The target was an ANTAR domain-containing protein from Actinomycetes.

Target sequence: MNDDDQEFVEHWCMQVGTRAVSGSPLLGLAGLCLGHTARRFGHLSDEALALAQSLAARAEVDPSDVDGRALDGLDDVRSFLHLW

Starting nanobody, numbered sequentially along the chain: QVQLQESGGGLVQAGGSLRLSCAASGSISSNYVWTWYRQAPGKQREWVATMYSFVGGSYASSVEGRFTLSRDNAKNTVYLQMNSLKPEDTAVYYCNLYASGRQYWGQGTQVTVSS

Predicted complex (target, then binder):
């Protein structure tokens, strides 16, 4: 995997995670994919990190808005980026 | 350290408008996400709208077309313009900011919409 592959995956996650309607399974999936990206590459862009945190926070507030896969994704981000 | 202050809430008749503000004090990064949540008495807190620094905003279906996010980066402030207000919009509105890997919450501002 090279930097172009990470940029592609992050771009897709960003498009989906900022555009999908509330309740869409794509929101949880986008969060989960960002966690997998962090696991695979060991880093995320600042924008992708902000999105992962935002989706997880929405899932925490209301799971019918964003499903729990966003929380799983953020757990991976925390574990593999060692940010907090 | 960042502190958030909401303002602009109040009592308004159905069909009216309010503009909420959320001002951040302190230094924030250029990569940030502002989110509005609301909580009516006895109800679960719900997502209202999110503004990303790098793309436009997203809105809950219950408010889309009626609420509009905007920002003033010079003032580190985000606004929620609420038009065509309904009694169902009655709630405490909370501002949330994600910046530099940290989350910040405001204390909330009350919006009451009478019929």
């Amino acid at each position: 995997m090279n930097d172009d592959d990470q940029e592609f995956v992050e771009h897709w996650c960003m498009q989906v995670g900022t555009r999908a309607v509330s309740g869409s399974p794509l929101l949880g999936l986008a969060g989960l994919c960002l966690g997998h990206t962090a696991r695979r590459f060991g880093h995320l862009s600042d924008e992708a990190l902000a999105l992962a945190q935002s989706l997880a926070a929405r899932a925490e507030v209301d799971p019918s808005d964003v499903d729990g896969r966003a929380l799983d994704g953020l757990d991976d981000v925390r574990s593999f980026l060692h940010l907090w | 350290q960042v502190q958030l202050q909401e303002s602009g809430g109040g009592l308004v008749q159905a069909g009216g408008s309010l503009r909420l503000s959320c001002a951040a004090s302190g230094s924030i990064s250029s990569n940030y996400v502002w989110t509005w949540y609301r909580q009516a008495p006895g109800k679960q807190r719900e997502w209202v709208a999110t503004m990303y620094s790098f793309v436009g905003g997203s809105y809950a279906s219950s408010v889309e077309g009626r609420f509009t996010l905007s920002r003033d980066n010079a003032k580190n402030t985000v606004y929620l313009q609420m038009n065509s207000l309904k009694p169902e919009d009655t709630a405490v509105y909370y501002c949330n900011l994600y910046a530099s890997g940290r989350q910040y919450w405001g204390q909330g501002t009350q919006v009451t919409v009478s019929s």

None of these binders was made or assayed, so all structures and binding effects are predictions.

## Variant 1: Y52S and F54K

In the binder's CDR2, Tyr52 lay against target Thr18 and Leu51, and Phe54 against target Met14 and Glu47. The sequence containing Y52S and F54K was predicted to bind more loosely. No reliable complex emerged, perhaps because removing both rings left a partly nonpolar surface uncovered.

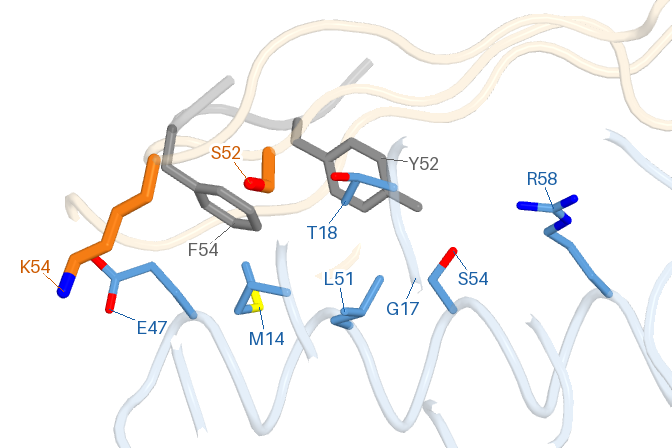
F54K and Y52S near target Met14, Thr18, Glu47 and Leu51, with old side chains gray, new ones orange and target residues blue. Throughout, dashed lines are the polar contacts of just the one model drawn; the text counts only contacts that most of the models share.

## Variant 2: Y52H and R102K

Y52H put a smaller, more polar ring beside target Thr18 and Leu51, while R102K changed a CDR3 residue without steady contacts. The binder was predicted to underperform the starting design. Its placement was uncertain, but histidine may have suited the leucine less well than tyrosine had.

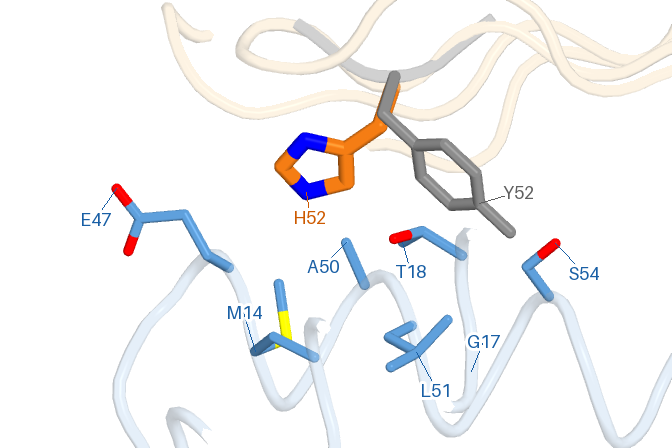
Y52H overlaid on the earlier pose, near target Thr18 and Leu51.

## Variant 3: F54Y, S58T, Y98R and R102Y

Besides binder Phe54 and Arg102, these mutations replaced Ser58, which hydrogen-bonded to the target's Thr18 backbone, and CDR3 Tyr98, which rested on target Gln53 and Ala57. The variant was expected to lose affinity. Without a dependable model, no single mutation could be blamed.

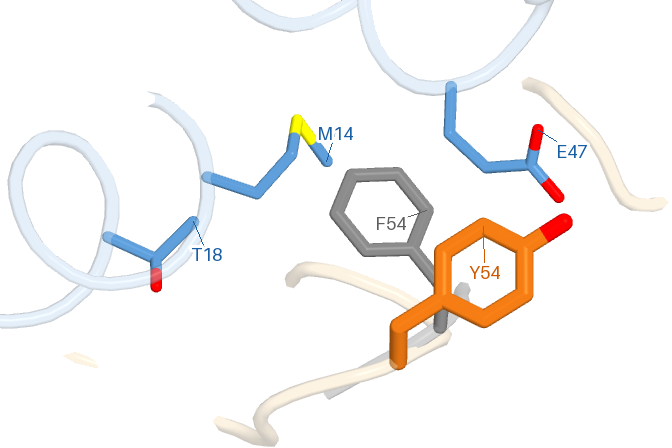
F54Y overlaid on the earlier pose, near target Met14, Thr18 and Glu47.

## Variant 4: Y52F and R102K

Y52F removed only the hydroxyl from the ring beside target Thr18 and Leu51, again alongside R102K. This sequence was predicted to bind more loosely, and its pose was unresolved. The hydroxyl may have mattered, although R102K could equally have explained both this result and variant 2.

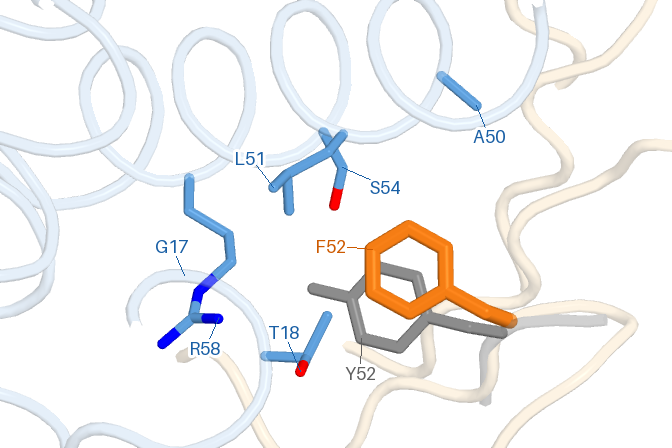
Y52F overlaid on the earlier pose, near target Thr18, Leu51 and Ser54.

## Variant 5: S58A and G101D

S58A removed the hydroxyl bonded to the target's Thr18 backbone, and G101D replaced a CDR3 glycine that grazed target Gln53. In the predictions, the binder performed like the starting design, which remained the best so far. The pose shifted, with binder Ala58 brushing target Thr18 and binder Asp101 meeting target Trp84. The new contact may have offset the lost bond.

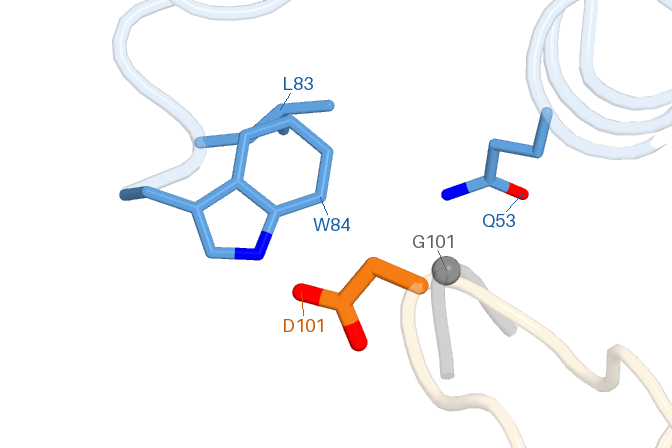
G101D near target Gln53, Leu83 and Trp84.

## Variant 6: T50I and Y52R

In CDR2, Thr50 lightly touched target Ser54 and Arg58, and Tyr52 covered target Thr18 and Leu51. The T50I and Y52R variant was expected to lose affinity. No trustworthy pose was found, though a positive charge near the target's Leu51 and Arg58 was plausibly unfavorable.

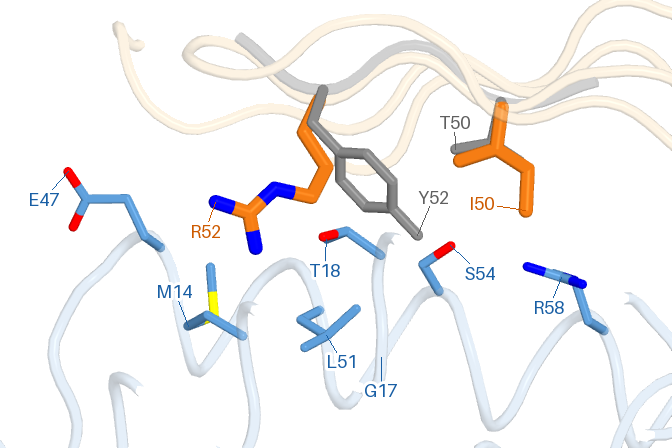
Y52R and T50I overlaid on the earlier pose, near target Thr18, Leu51, Ser54 and Arg58.

## Variant 7: N31K and V55N

Asn31 in CDR1 hydrogen-bonded to target Asp46, and Val55 in CDR2 leaned on target Thr18. With N31K and V55N, the sequence was predicted to bind more loosely and could not be placed reliably. Lysine might have been too long despite its complementary charge, or asparagine too polar to replace valine.

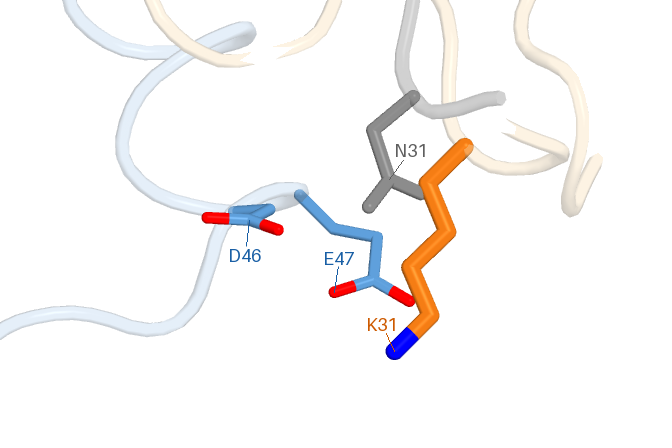
N31K near target Asp46 and Glu47.

## Variant 8: G101M and Q103V

In CDR3, Gly101 skimmed target Gln53 and Gln103 skimmed target Ala57. With G101M and Q103V, the binder was predicted to underperform the starting design. Its pose was uncertain, and the slight original contacts did not explain the loss.

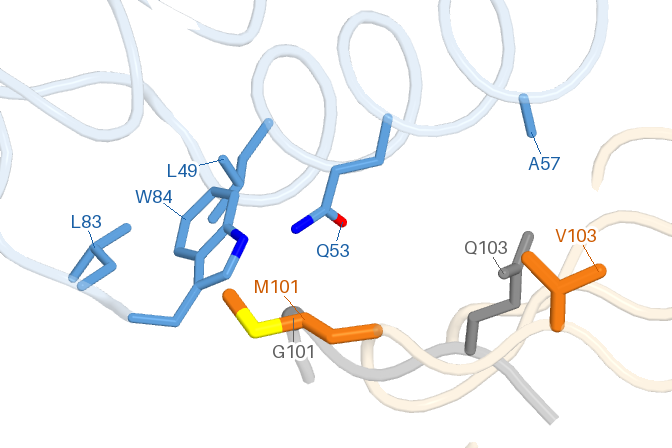
G101M and Q103V near target Gln53, Ala57 and Trp84.

## Variant 9: V33I and Y98V

Val33 in CDR1 sat against target Ala50, and Tyr98 in CDR3 against Gln53 and Ala57 of the same helix. The V33I and Y98V variant was expected to gain a great deal of affinity and became the best design so far. Binder Ile33 reached target Gln53 as well as Ala50, while binder Val98 kept only Gln53. Trading a bulky ring for a compact branch, while lengthening the other side chain, probably fitted the helix better, though neither mutation was tried alone.

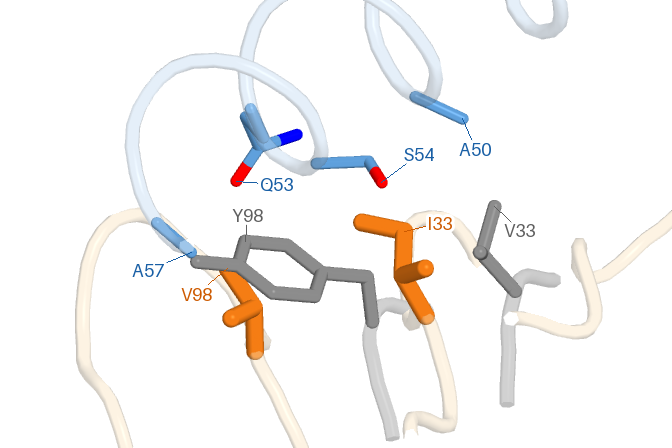
Y98V and V33I near target Ala50, Gln53, Ser54 and Ala57.

## Variant 10: T50I and G101S

Binder Thr50 lay just within reach of target Ser54 and Arg58, and the backbone of binder Gly101 now hydrogen-bonded to target Gln53. The sequence containing T50I and G101S was predicted to bind far more loosely than variant 9. No credible complex formed. T50I had also featured in variant 6, which suggested, without proving, that isoleucine fitted poorly there.

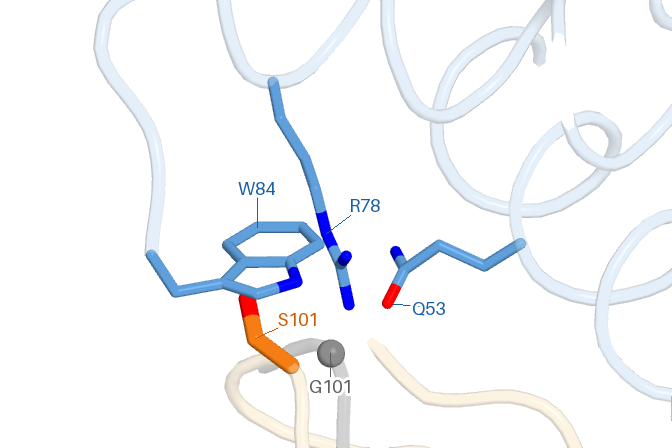
G101S overlaid on the earlier pose, near target Gln53, Arg78 and Trp84.

## Variant 11: S58D and S100G

Binder Ser58 hydrogen-bonded to the target's Thr18 backbone, and CDR3 Ser100 faintly touched target Gln53 and Trp84. With S58D and S100G, the binder was predicted to underperform variant 9 by a wide margin. The pose moved, binder Asp58 only grazed target Thr18, Arg19 and Ala20, and binder Gly100 made no steady contact. Lost hydrogen bonding alone seemed an insufficient cause, since variant 5 had tolerated alanine; the added charge or a floppier CDR3 may have contributed.

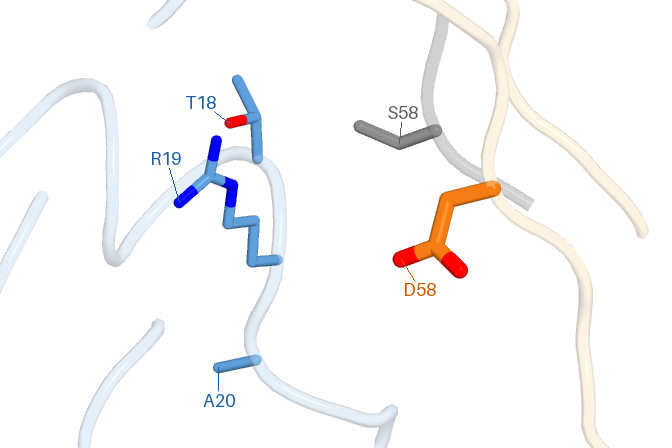
S58D near target Thr18, Arg19 and Ala20.

## Variant 12: N31S and G101A

Binder Asn31 by now only brushed target Asp46, while binder Gly101 retained its backbone bond to target Gln53. The N31S and G101A variant was expected to gain affinity and replaced variant 9 as the best design so far.

Binder Ser31 nestled against target Asp46 and Glu47, hydrogen-bonding to the latter, and binder Ala101 met target Trp84. Binder Arg102 took over the backbone bond to target Gln53, and binder Ile33 reached target Leu51. The two small side chains may have allowed a closer fit.

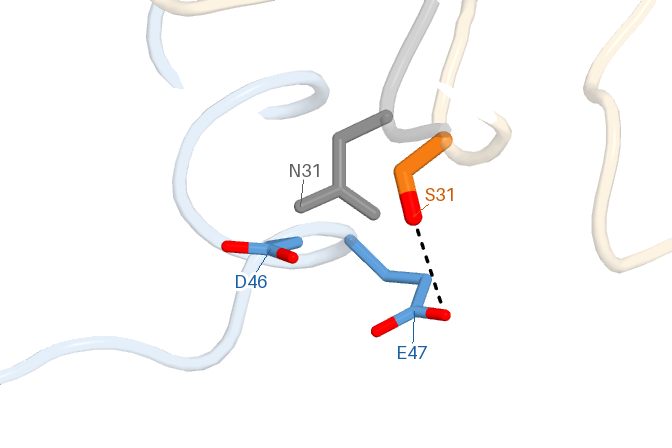
N31S near target Asp46 and Glu47, with the old binder overlaid on the new pose.

## Variant 13: Y32F, V55A, G56P and Q103E

Binder Val55 rested on target Thr18 and binder Gln103 grazed target Ala57, whereas Tyr32 in CDR1 and Gly56 in CDR2 lacked steady contacts. The mutated sequence was predicted to bind about as tightly as variant 12, which was retained. Binder Ala55 still met target Thr18, binder Glu103 skimmed target Gln53 and Ala57, and the backbone bond to Gln53 passed to binder Ala101. The interface had apparently changed too little to matter.

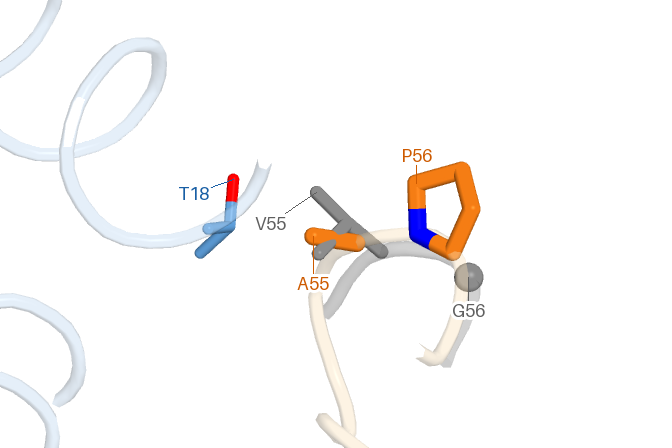
V55A and G56P near target Thr18.

## Variant 14: S58N and R102G

Binder Ser58 now touched target Thr18 only lightly, and the backbone of binder Arg102 bonded to target Gln53. With S58N and R102G, the binder was predicted to fall far short of variant 12. It adopted a different pose, with its Asn58 against target Leu29 and its Gly102 out of steady contact. Glycine may have loosened CDR3, or asparagine may have crowded the original site.

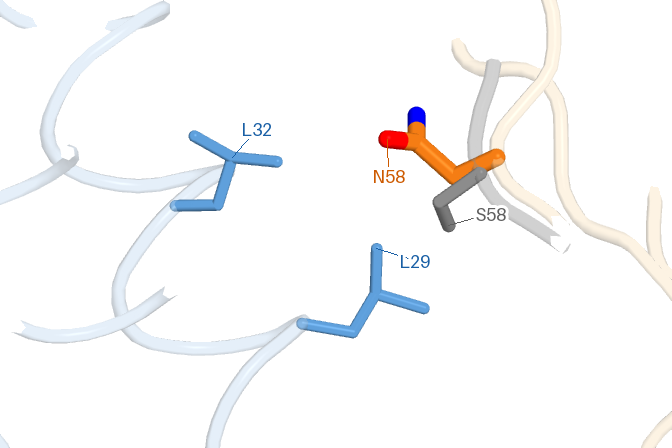
S58N near target Leu29 and Leu32, with the old binder overlaid on the new pose.

## Variant 15: S31N and A101S

Binder Ser31 touched target Asp46 and hydrogen-bonded to target Glu47, and binder Ala101 lay against target Trp84. The S31N and A101S variant was expected to lose affinity relative to variant 12. Both positions kept their neighbors, but the bond to target Glu47 vanished, as did that from binder Arg102 to target Gln53. A less exact fit at either position could have been responsible.

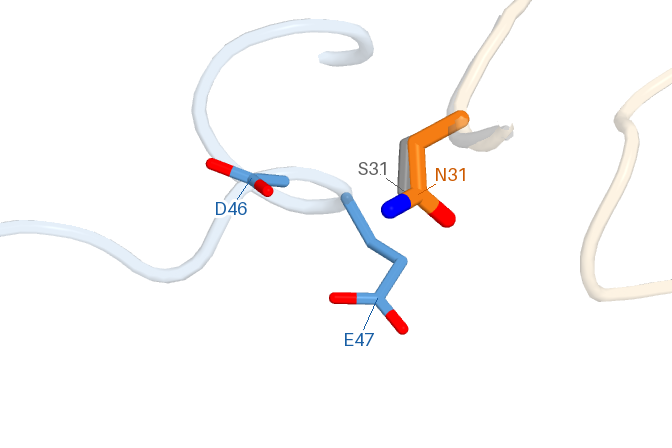
S31N near target Asp46 and Glu47.

## Variant 16: S31V, Y32F, V55A and S100N

Binder Ser31 engaged target Asp46 and Glu47, and binder Val55 met target Thr18, while binder Tyr32 and Ser100 had no steady partners. The sequence containing these mutations was predicted to bind more tightly than variant 12 and became the best design so far.

Binder Val31 and Ala55 kept the same neighbors, and binder Val98 gained target Ser54. The hydrogen bonds to target Glu47 and Gln53 were lost, along with binder Ile33's contact with target Leu51, so shape may have counted for more than those bonds. Y32F and V55A had appeared in the neutral variant 13, which pointed tentatively to S31V or S100N.

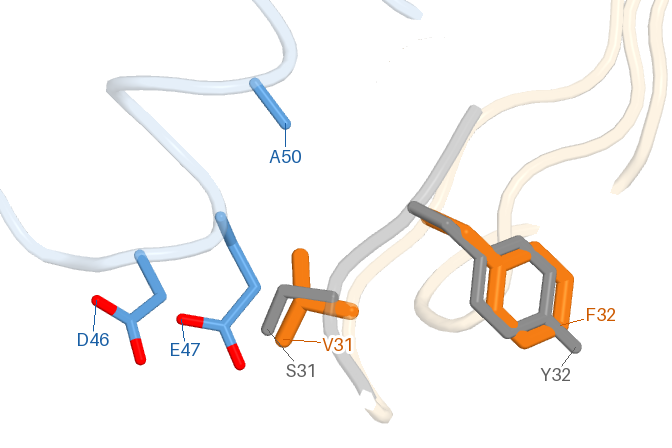
S31V and Y32F near target Asp46, Glu47 and Ala50.

## Variant 17: V31L, A55L, G56K and V98Y

Binder Val31 lay against target Asp46 and Glu47, binder Ala55 and, more faintly, Gly56 met target Thr18, and binder Val98 covered target Ala50, Gln53 and Ser54. With these mutations, the binder was predicted to underperform variant 16 severely. No reliable pose emerged, but every replacement was larger, making crowding a plausible cause.

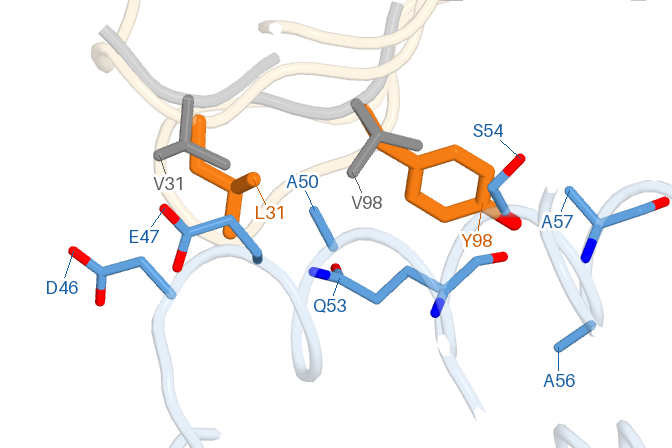
V98Y and V31L overlaid on the earlier pose, near target Asp46, Glu47, Ala50, Gln53 and Ser54.

## What the predictions favored

Variant 16 was the best design overall, with a confidently modelled interface and far stronger predicted binding than the start. It carried N31V, Y32F, V33I, V55A, Y98V, S100N and G101A.

Final sequence: QVQLQESGGGLVQAGGSLRLSCAASGSISSVFIWTWYRQAPGKQREWVATMYSFAGGSYASSVEGRFTLSRDNAKNTVYLQMNSLKPEDTAVYYCNLVANARQYWGQGTQVTVSS

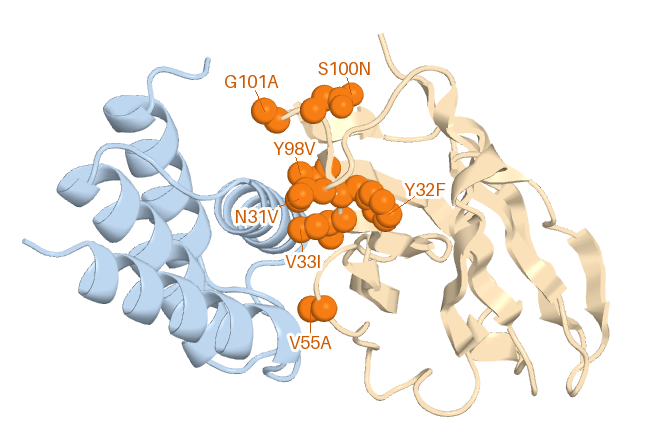
The final complex, with the target pale blue, the binder pale orange and side chains that differ from the start as orange spheres.

The predictions favored branched aliphatic side chains against the target helix bearing Ala50, Gln53 and Ser54, where binder Ile33 and Val98 together brought a large gain. Small residues suited binder position 31 (valine or serine, beside target Asp46 and Glu47), position 55 (alanine or valine, on target Thr18) and position 101 (alanine).

The favored designs kept binder Tyr52 on target Thr18 and binder Phe54 on target Met14 and Glu47. They also kept framework contacts that were never varied: Tyr37, Arg45 and Trp105 against target Val61, and Trp47 against target Ser22, Arg58 and Asp65.

Because mutations always came in groups, the warnings applied to combinations. The predictions disfavored variants that replaced binder Tyr52 or Phe54, put isoleucine at 50, enlarged Ser58, introduced glycine at 100 or 102, placed long side chains at 31, 55 or 101, or returned bulk to 98.